User: The target is the bacterial HTH-type transcriptional regulator IscR.

Target sequence: MARLIHMSEAASLALHGALLLASPEGRRWTVRELAKEVAASEAHFYKVIQRLAHQGLVRSIRGPGGGVELTRPPETISFLEIYEAVEGPLSPAGCLLGRPSCPVPGCCFDGLLEAASAQIEDYLAHTTLGEYWRRSEGQGGGPGGPGTAEPG

Starting binder: GSEMERELAEMRAFAEENKEELRELYEETGSLEKAMDKFAEERAEFGIDFSELLENPEGRRRVLEILSDVLNQ

Here is the predicted structure of the unmutated complex.
Amino acid sequence: MARLIHMSEAASLALHGALLLASPEGRRWTVRELAKEVAASEAHFYKVIQRLAHQGLVRSIRGPGGGVELTRPPETISFLEIYEAVEGPLSPAGCLLGRPSCPVPGCCFDGLLEAASAQIEDYLAHTTLGEYWRRSEGQGGGPGGPGTAEPG
Amino acid sequence: GSEMERELAEMRAFAEENKEELRELYEETGSLEKAMDKFAEERAEFGIDFSELLENPEGRRRVLEILSDVLNQ
Repeated sequence: MARLIHMSEAASLALHGALLLASPEGRRWTVRELAKEVAASEAHFYKVIQRLAHQGLVRSIRGPGGGVELTRPPETISFLEIYEAVEGPLSPAGCLLGRPSCPVPGCCFDGLLEAASAQIEDYLAHTTLGEYWRRSEGQGGGPGGPGTAEPG
Repeated sequence: GSEMERELAEMRAFAEENKEELRELYEETGSLEKAMDKFAEERAEFGIDFSELLENPEGRRRVLEILSDVLNQ
């Protein structure tokens, strides 16, 4: 999977941080609080927030202690925008040798890499932060917000 | 540790994690002290406050040493 699509820890932190900011409860978040929730150091997570801010996806909140908020309604912000703010433009999978043309006729993956990359891109481009939360709230039985196993 | 030592460790963590930014600020300003002040100001916008550390002359001196050390790694 690593050579298929590059998904760094930074991209994972960005997506999870953005989802927390998009939570329907609408609370104020500081960088310190977000970093704690995603189990990252404050210094490391700040770098991610700064990249989101540079791309106009988040901004600071004025006032004591500061804070972070999304710049647009969650239903208008795609997962792809968050991914690309950190990783740069999503590149489709090409030849794994990294060559402009394959040294053998055809491809030993028979289009699999292209199809998988297209599927990933489509999901990221058409899933918004707000849609994610609406899906989660529609599960019934109890809120099953996005969960990750906590370390430790 | 003292409160100052904790703040210095925090500043070092920020400098190490954001070394490329710090280097760019240094190159833009030509001054490590100006780069330090801009670095702290940008973090303050997001609620990461080093002002008490940097208002203390010993704190400023120690931070400049940390930033110089980080840039020379």

Advisor: Every structure and outcome here is computed, not measured in a lab.

User: Binder G47, in a loop, grazes target G65 and G66. What does G47Y do?

Advisor: It is predicted to be strongly damaging, so the starting design remains the running best. No reliable pose emerges. The loop may need glycine's unusual backbone angles, or lack room for a side chain.

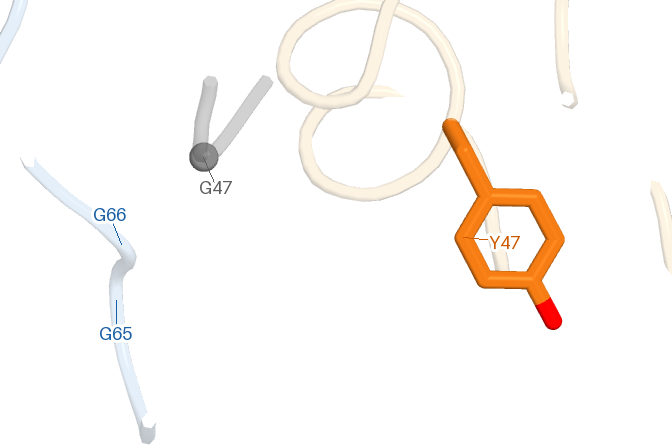
G47Y laid onto the earlier pose beside target G65 and G66, with the old side chain gray, the new orange and target residues blue. Only one of the repeated predictions is pictured each time, with dashes for its possible hydrogen bonds; the text counts only contacts that most of the models share.

User: And E45L? That glutamate, in binder helix 3, just brushes target S60.

Advisor: The replacement is predicted to be tolerated, without gain, and is not kept. Leucine lightly touches target S60, I61, G66 and G67, suggesting that the negative charge is dispensable.

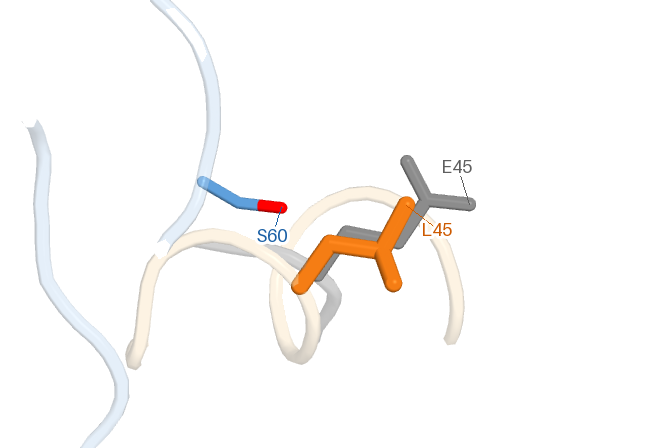
E45L with target S60.

User: What about E45W, at that same light contact with S60?

Advisor: This variant is predicted to be damaging and is dropped. Tryptophan rests against target R62, but its broad, rigid ring may fit this edge awkwardly.

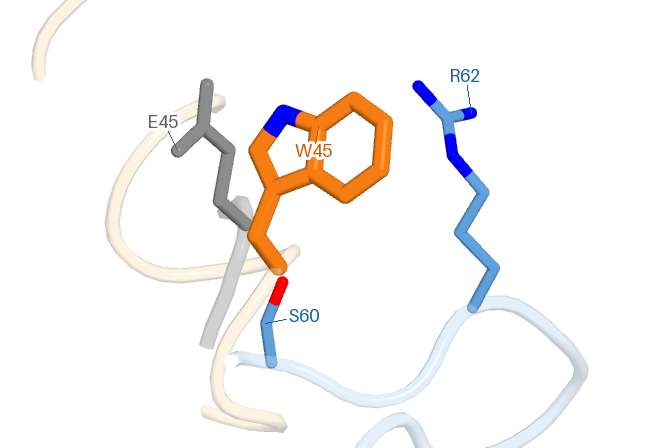
E45W with target S60 and R62.

User: How does G47E fare, beside target G65 and G66?

Advisor: The prediction is strongly damaging, with no dependable pose, so glycine stays. Since an aromatic and an acidic side chain both fare badly, losing glycine itself is the likely problem.

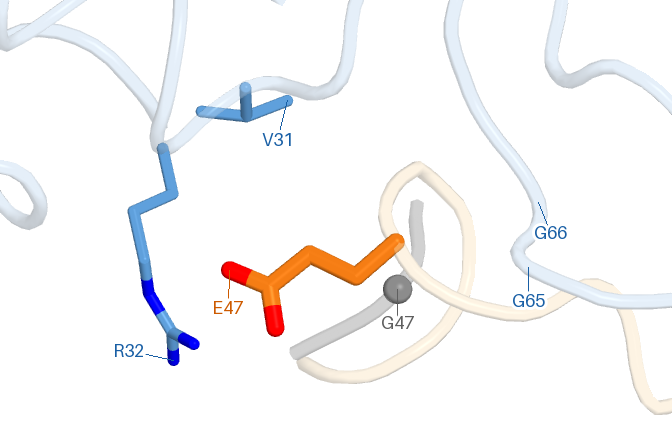
G47E with target V31, R32, G65 and G66.

User: R43, in binder helix 3, lies against target Y46. What about R43L?

Advisor: R43L is predicted to be advantageous and becomes the running best. Leucine keeps the contact with Y46, probably offering the ring a nonpolar surface without the cost of partly burying a charge.

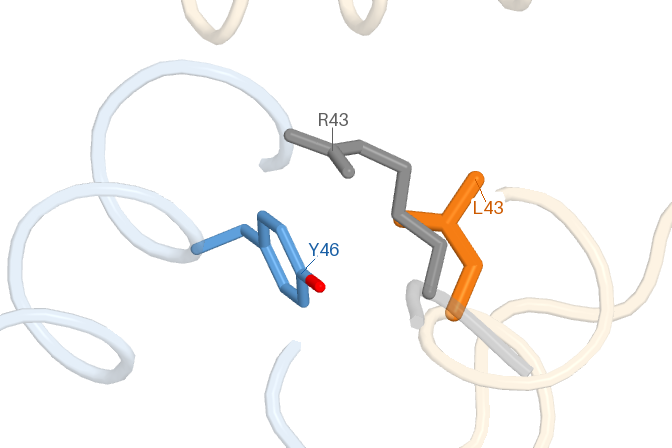
R43L with target Y46.

User: What of L43K+F46H? Binder L43 meets target Y46, while binder F46, also in helix 3, nestles among target V31, Y46, I49, R59, S60 and V68.

Advisor: Predicted to be strongly damaging, the pair is discarded. It yields no trustworthy pose. Both replacements bring polarity to a largely nonpolar patch, a plausible cause, though their effects cannot be separated.

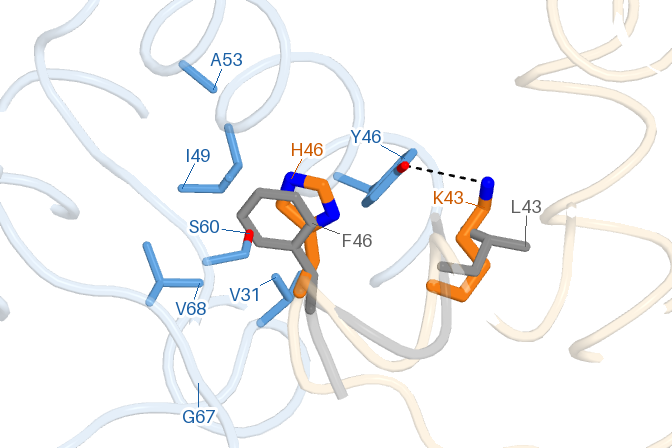
L43K+F46H with target V31, Y46, I49 and V68 among the residues drawn.

User: And A13V+F46V? Binder A13, in helix 1, skims target A43, and F46 fills that pocket.

Advisor: Together they are predicted to be strongly damaging, and neither is kept. Binder V13 still skims A43. Binder V46 touches target V31, Y46 and V68 but misses I49, R59 and S60. New hydrogen bonds, including one between its backbone and V31's, apparently cannot make up for an underfilled pocket, though A13V may contribute.

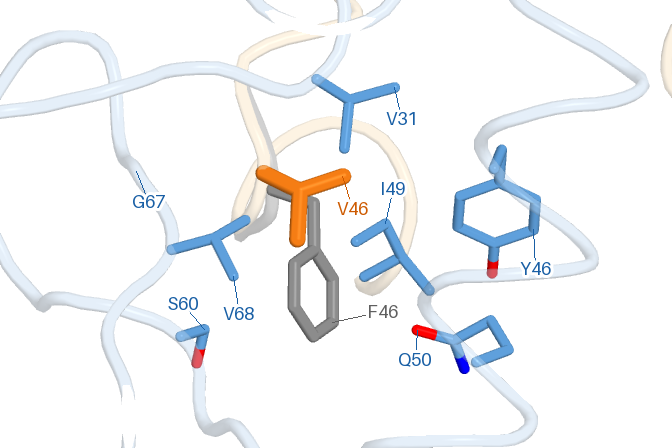
The F46V replacement with target V31, Y46, I49, S60 and V68.

User: What does F46A alone do in the pocket between target V31, Y46 and V68?

Advisor: It too is predicted to be strongly damaging, so phenylalanine stays. Alanine reaches only target Y46, although binder E17 gains a hydrogen bond with target K47. This single replacement points to the ring as an anchor.

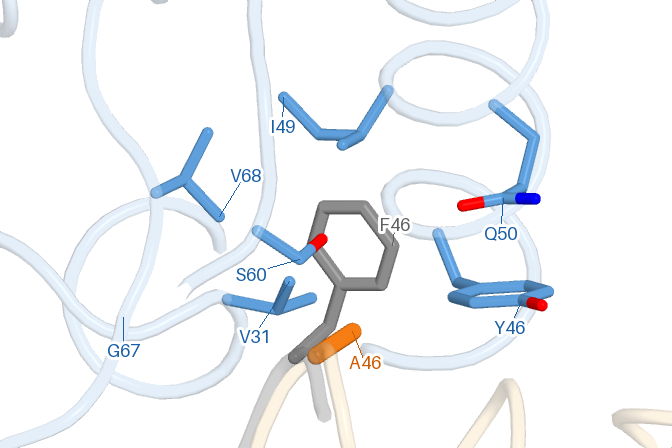
F46A with target V31, Y46, I49, S60 and V68.

User: How about N18D+E45A? Binder N18, in a loop, leans on target Y46, and E45 grazes target S60, I61, G66 and G67.

Advisor: The combination is predicted to be damaging and is set aside. Binder D18 trades the Y46 contact for a salt bridge with target K47, A45 touches only lightly, and binder E17 loses its hydrogen bond to target H44. The bridge may not repay those losses, but neither replacement can be singled out.

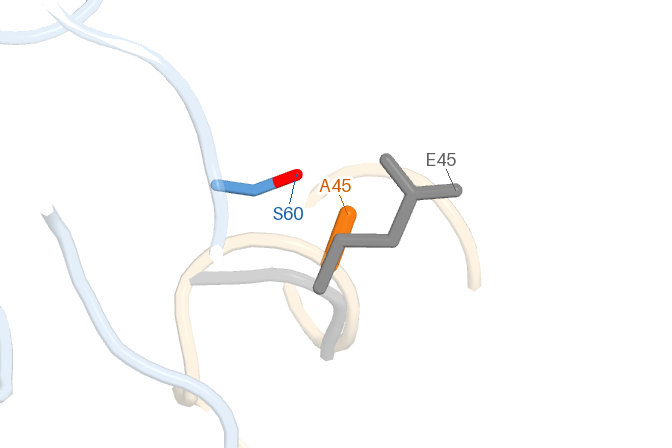
The E45A replacement with target S60.

User: Binder F14, in helix 1, sits against target E42, A43 and Y46, and L43 shares that tyrosine. What does F14W+L43F do?

Advisor: A strongly damaging effect is predicted, leaving the running best unchanged. No convincing pose is found. Enlarging both side chains may crowd target Y46, though either could be responsible.

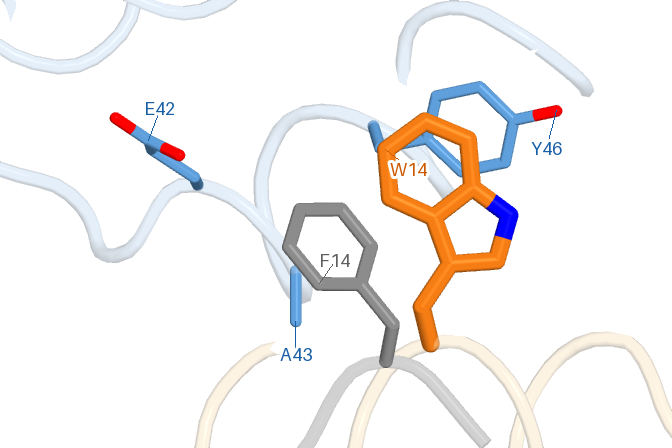
The F14W replacement with target E42, A43 and Y46.

User: And I48V, where the binder's loop presses on target V31 and Y46?

Advisor: This is predicted to be advantageous, and it joins R43L in the running best. Valine contacts target V31 and R32. Binder E10 regains a salt bridge with R32 present in the starting design, and binder F46 forms a backbone-to-backbone hydrogen bond with V31. The shorter side chain may let the loop settle closer.

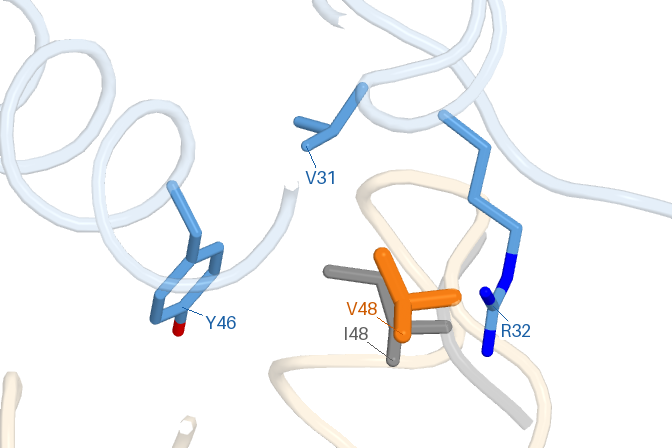
I48V with target V31, R32 and Y46.

User: What about E42N+E45R? In helix 3, binder E42 brushes target Y46, and E45's backbone now hydrogen-bonds to target G67's.

Advisor: The pair is predicted to be advantageous, and both enter the running best. Those contacts persist, while binder N18 gains a hydrogen bond to target A43's backbone and binder E21 settles against target Y46. Less negative charge may suit a surface bearing arginines and lysine, but the contacts do not show which replacement helps.

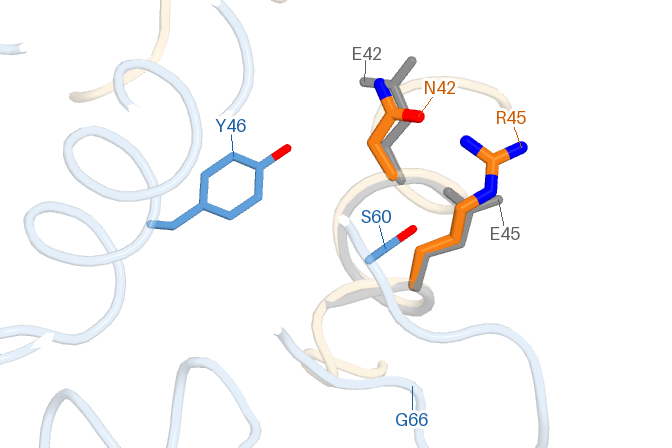
E42N+E45R with target Y46, S60 and G66.

User: How does F14M+F50S fare? Binder F14 covers target E42, A43 and Y46, and F50, in a loop, grazes target R32.

Advisor: It is predicted to be tolerated, with no net change, and is not adopted. Methionine keeps F14's contacts, so a ring seems optional there. Serine makes no lasting contact, and binder E10 and V48 both lose hold of R32, apparently at little overall cost.

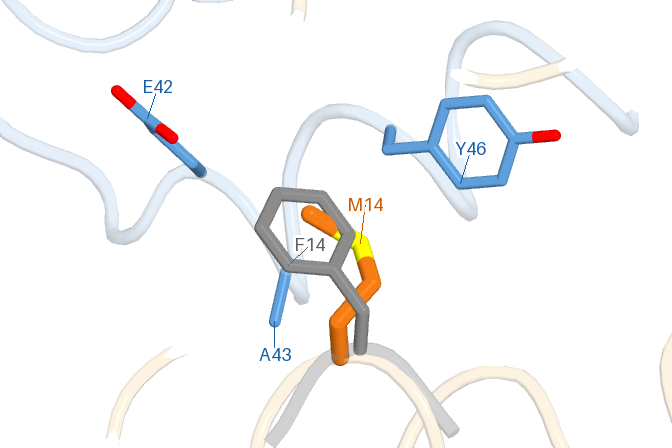
The F14M replacement with target E42, A43 and Y46.

User: Binder A44, in helix 3, lightly touches target G65 and G66. What of A44G?

Advisor: The prediction is neutral, so alanine stays. Glycine keeps the same faint contacts, suggesting that the methyl group adds little.

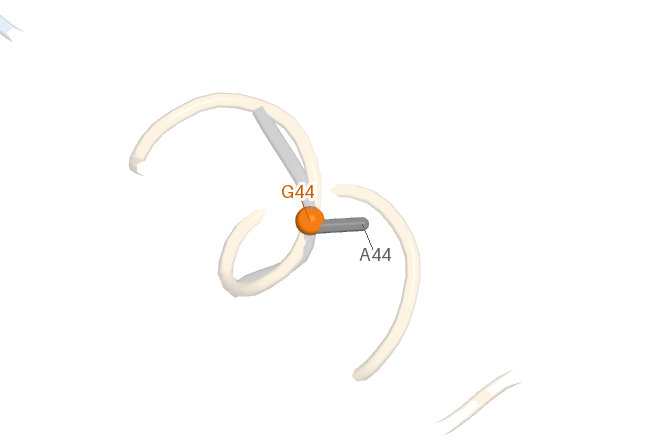
A44G, with no target residue close enough to draw.

User: And D69E, in binder helix 5, with no steady target contact?

Advisor: Predicted to be tolerated, it leaves the running best as it is. Glutamate keeps the charge and also stays off the target.

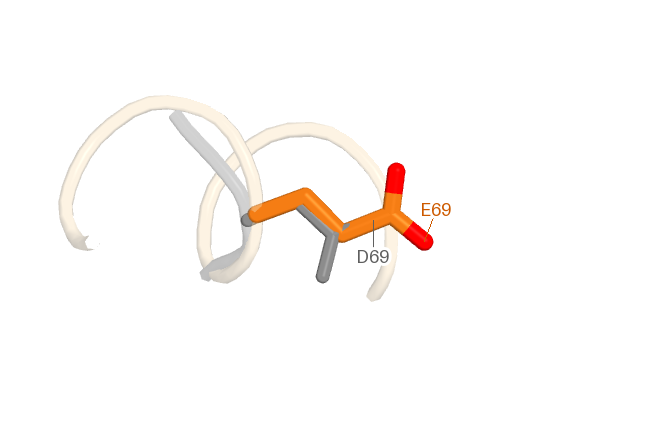
D69E, with no target residue in drawing range.

User: Binder L67, in the same helix, has no regular target partner. What does L67I do?

Advisor: No real change is predicted, and leucine is retained. Isoleucine is similarly nonpolar and finds no partner either.

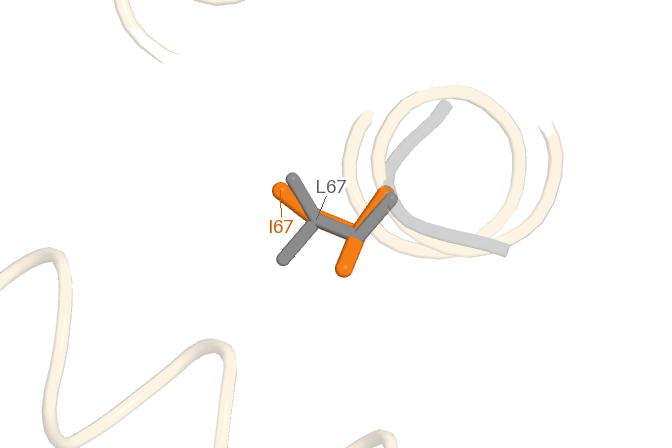
L67I, with no target residue near enough to show.

User: How about D37E, in binder helix 3 but off the interface?

Advisor: That replacement is predicted to be tolerated and is not carried forward. The longer acid still makes no persistent contact.

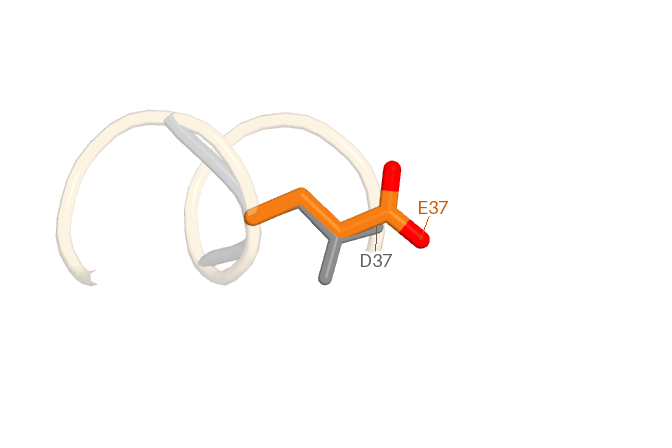
D37E, without target residues in range.

User: And S2G, at the start of binder helix 1, clear of the target?

Advisor: It is predicted to be neutral, so serine stays. Glycine is also out of contact, and extra flexibility at the chain's end probably matters little.

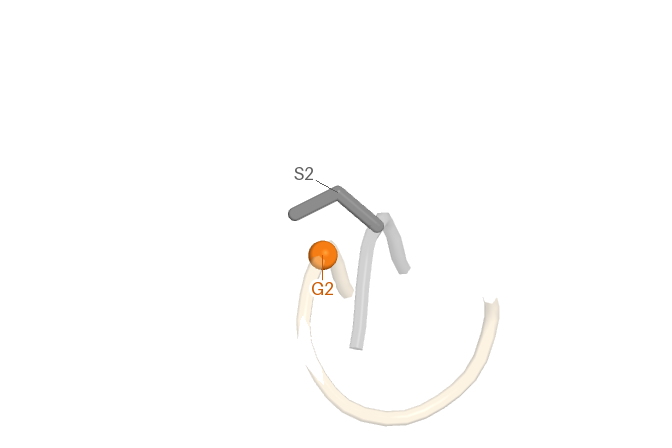
S2G, with no nearby target residue to draw.

User: What does F46S+V48M do? Binder F46 occupies its pocket and bonds to target V31's backbone, while V48 touches target V31 and R32.

Advisor: This variant is predicted to be strongly damaging and is dropped. Serine touches target Y46 and hydrogen-bonds to Q50 and S60, but leaves the rest of the pocket. Methionine keeps only V31, and binder R45 shifts its backbone bonding from target G67 to S60 and I61. As with F46A, losing the ring probably outweighs new hydrogen bonds, though V48M may add to the damage.

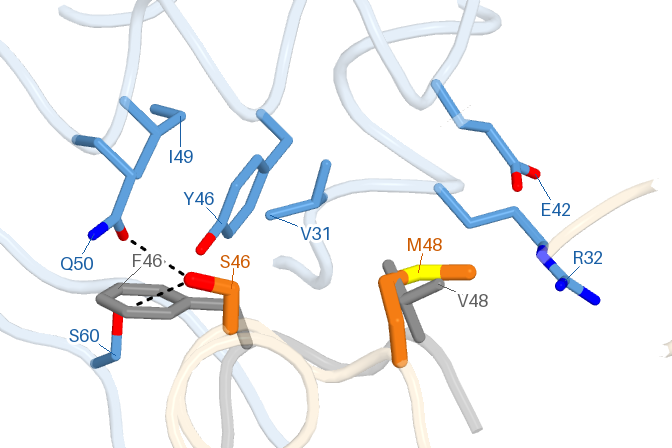
F46S+V48M with target V31, R32, Y46, Q50 and S60 among the residues drawn.

User: Which design is best overall?

Advisor: The one carrying E42N+R43L+E45R+I48V, predicted to be far better than the start, with a confidently modelled interface.

Its sequence: GSEMERELAEMRAFAEENKEELRELYEETGSLEKAMDKFAENLARFGVDFSELLENPEGRRRVLEILSDVLNQ

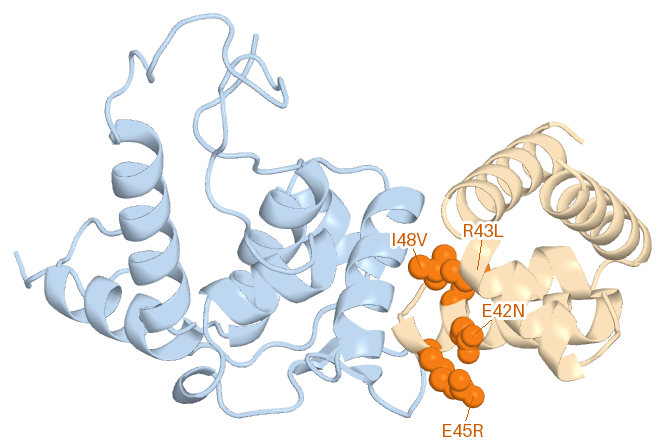
The final complex, with the target pale blue, the binder pale orange and side chains that differ from the start as orange spheres.

User: What does this target want from a binder?

Advisor: The predictions favor phenylalanine at binder position 46, filling the pocket of target V31, Y46, I49, R59, S60 and V68, followed by glycine at 47 and a compact valine at 48. Backbone hydrogen bonds from binder 45 and 46 to target G67 and V31 secure this stretch.

Around target Y46, they favor leucine at binder 43 and phenylalanine, or possibly methionine, at 14. Polar contacts line the rim: binder E10 with target R32, E17 with H44, N18 with A43's backbone, and E21 with Y46. Binder N42 and R45 are favored as a pair, while mild replacements away from the interface change little.

They argue against smaller or polar residues at binder 46, replacing G47, tryptophan at 45, and enlarging 14 and 43 together. On this surface, extra hydrogen bonds are not expected to make up for an emptied pocket.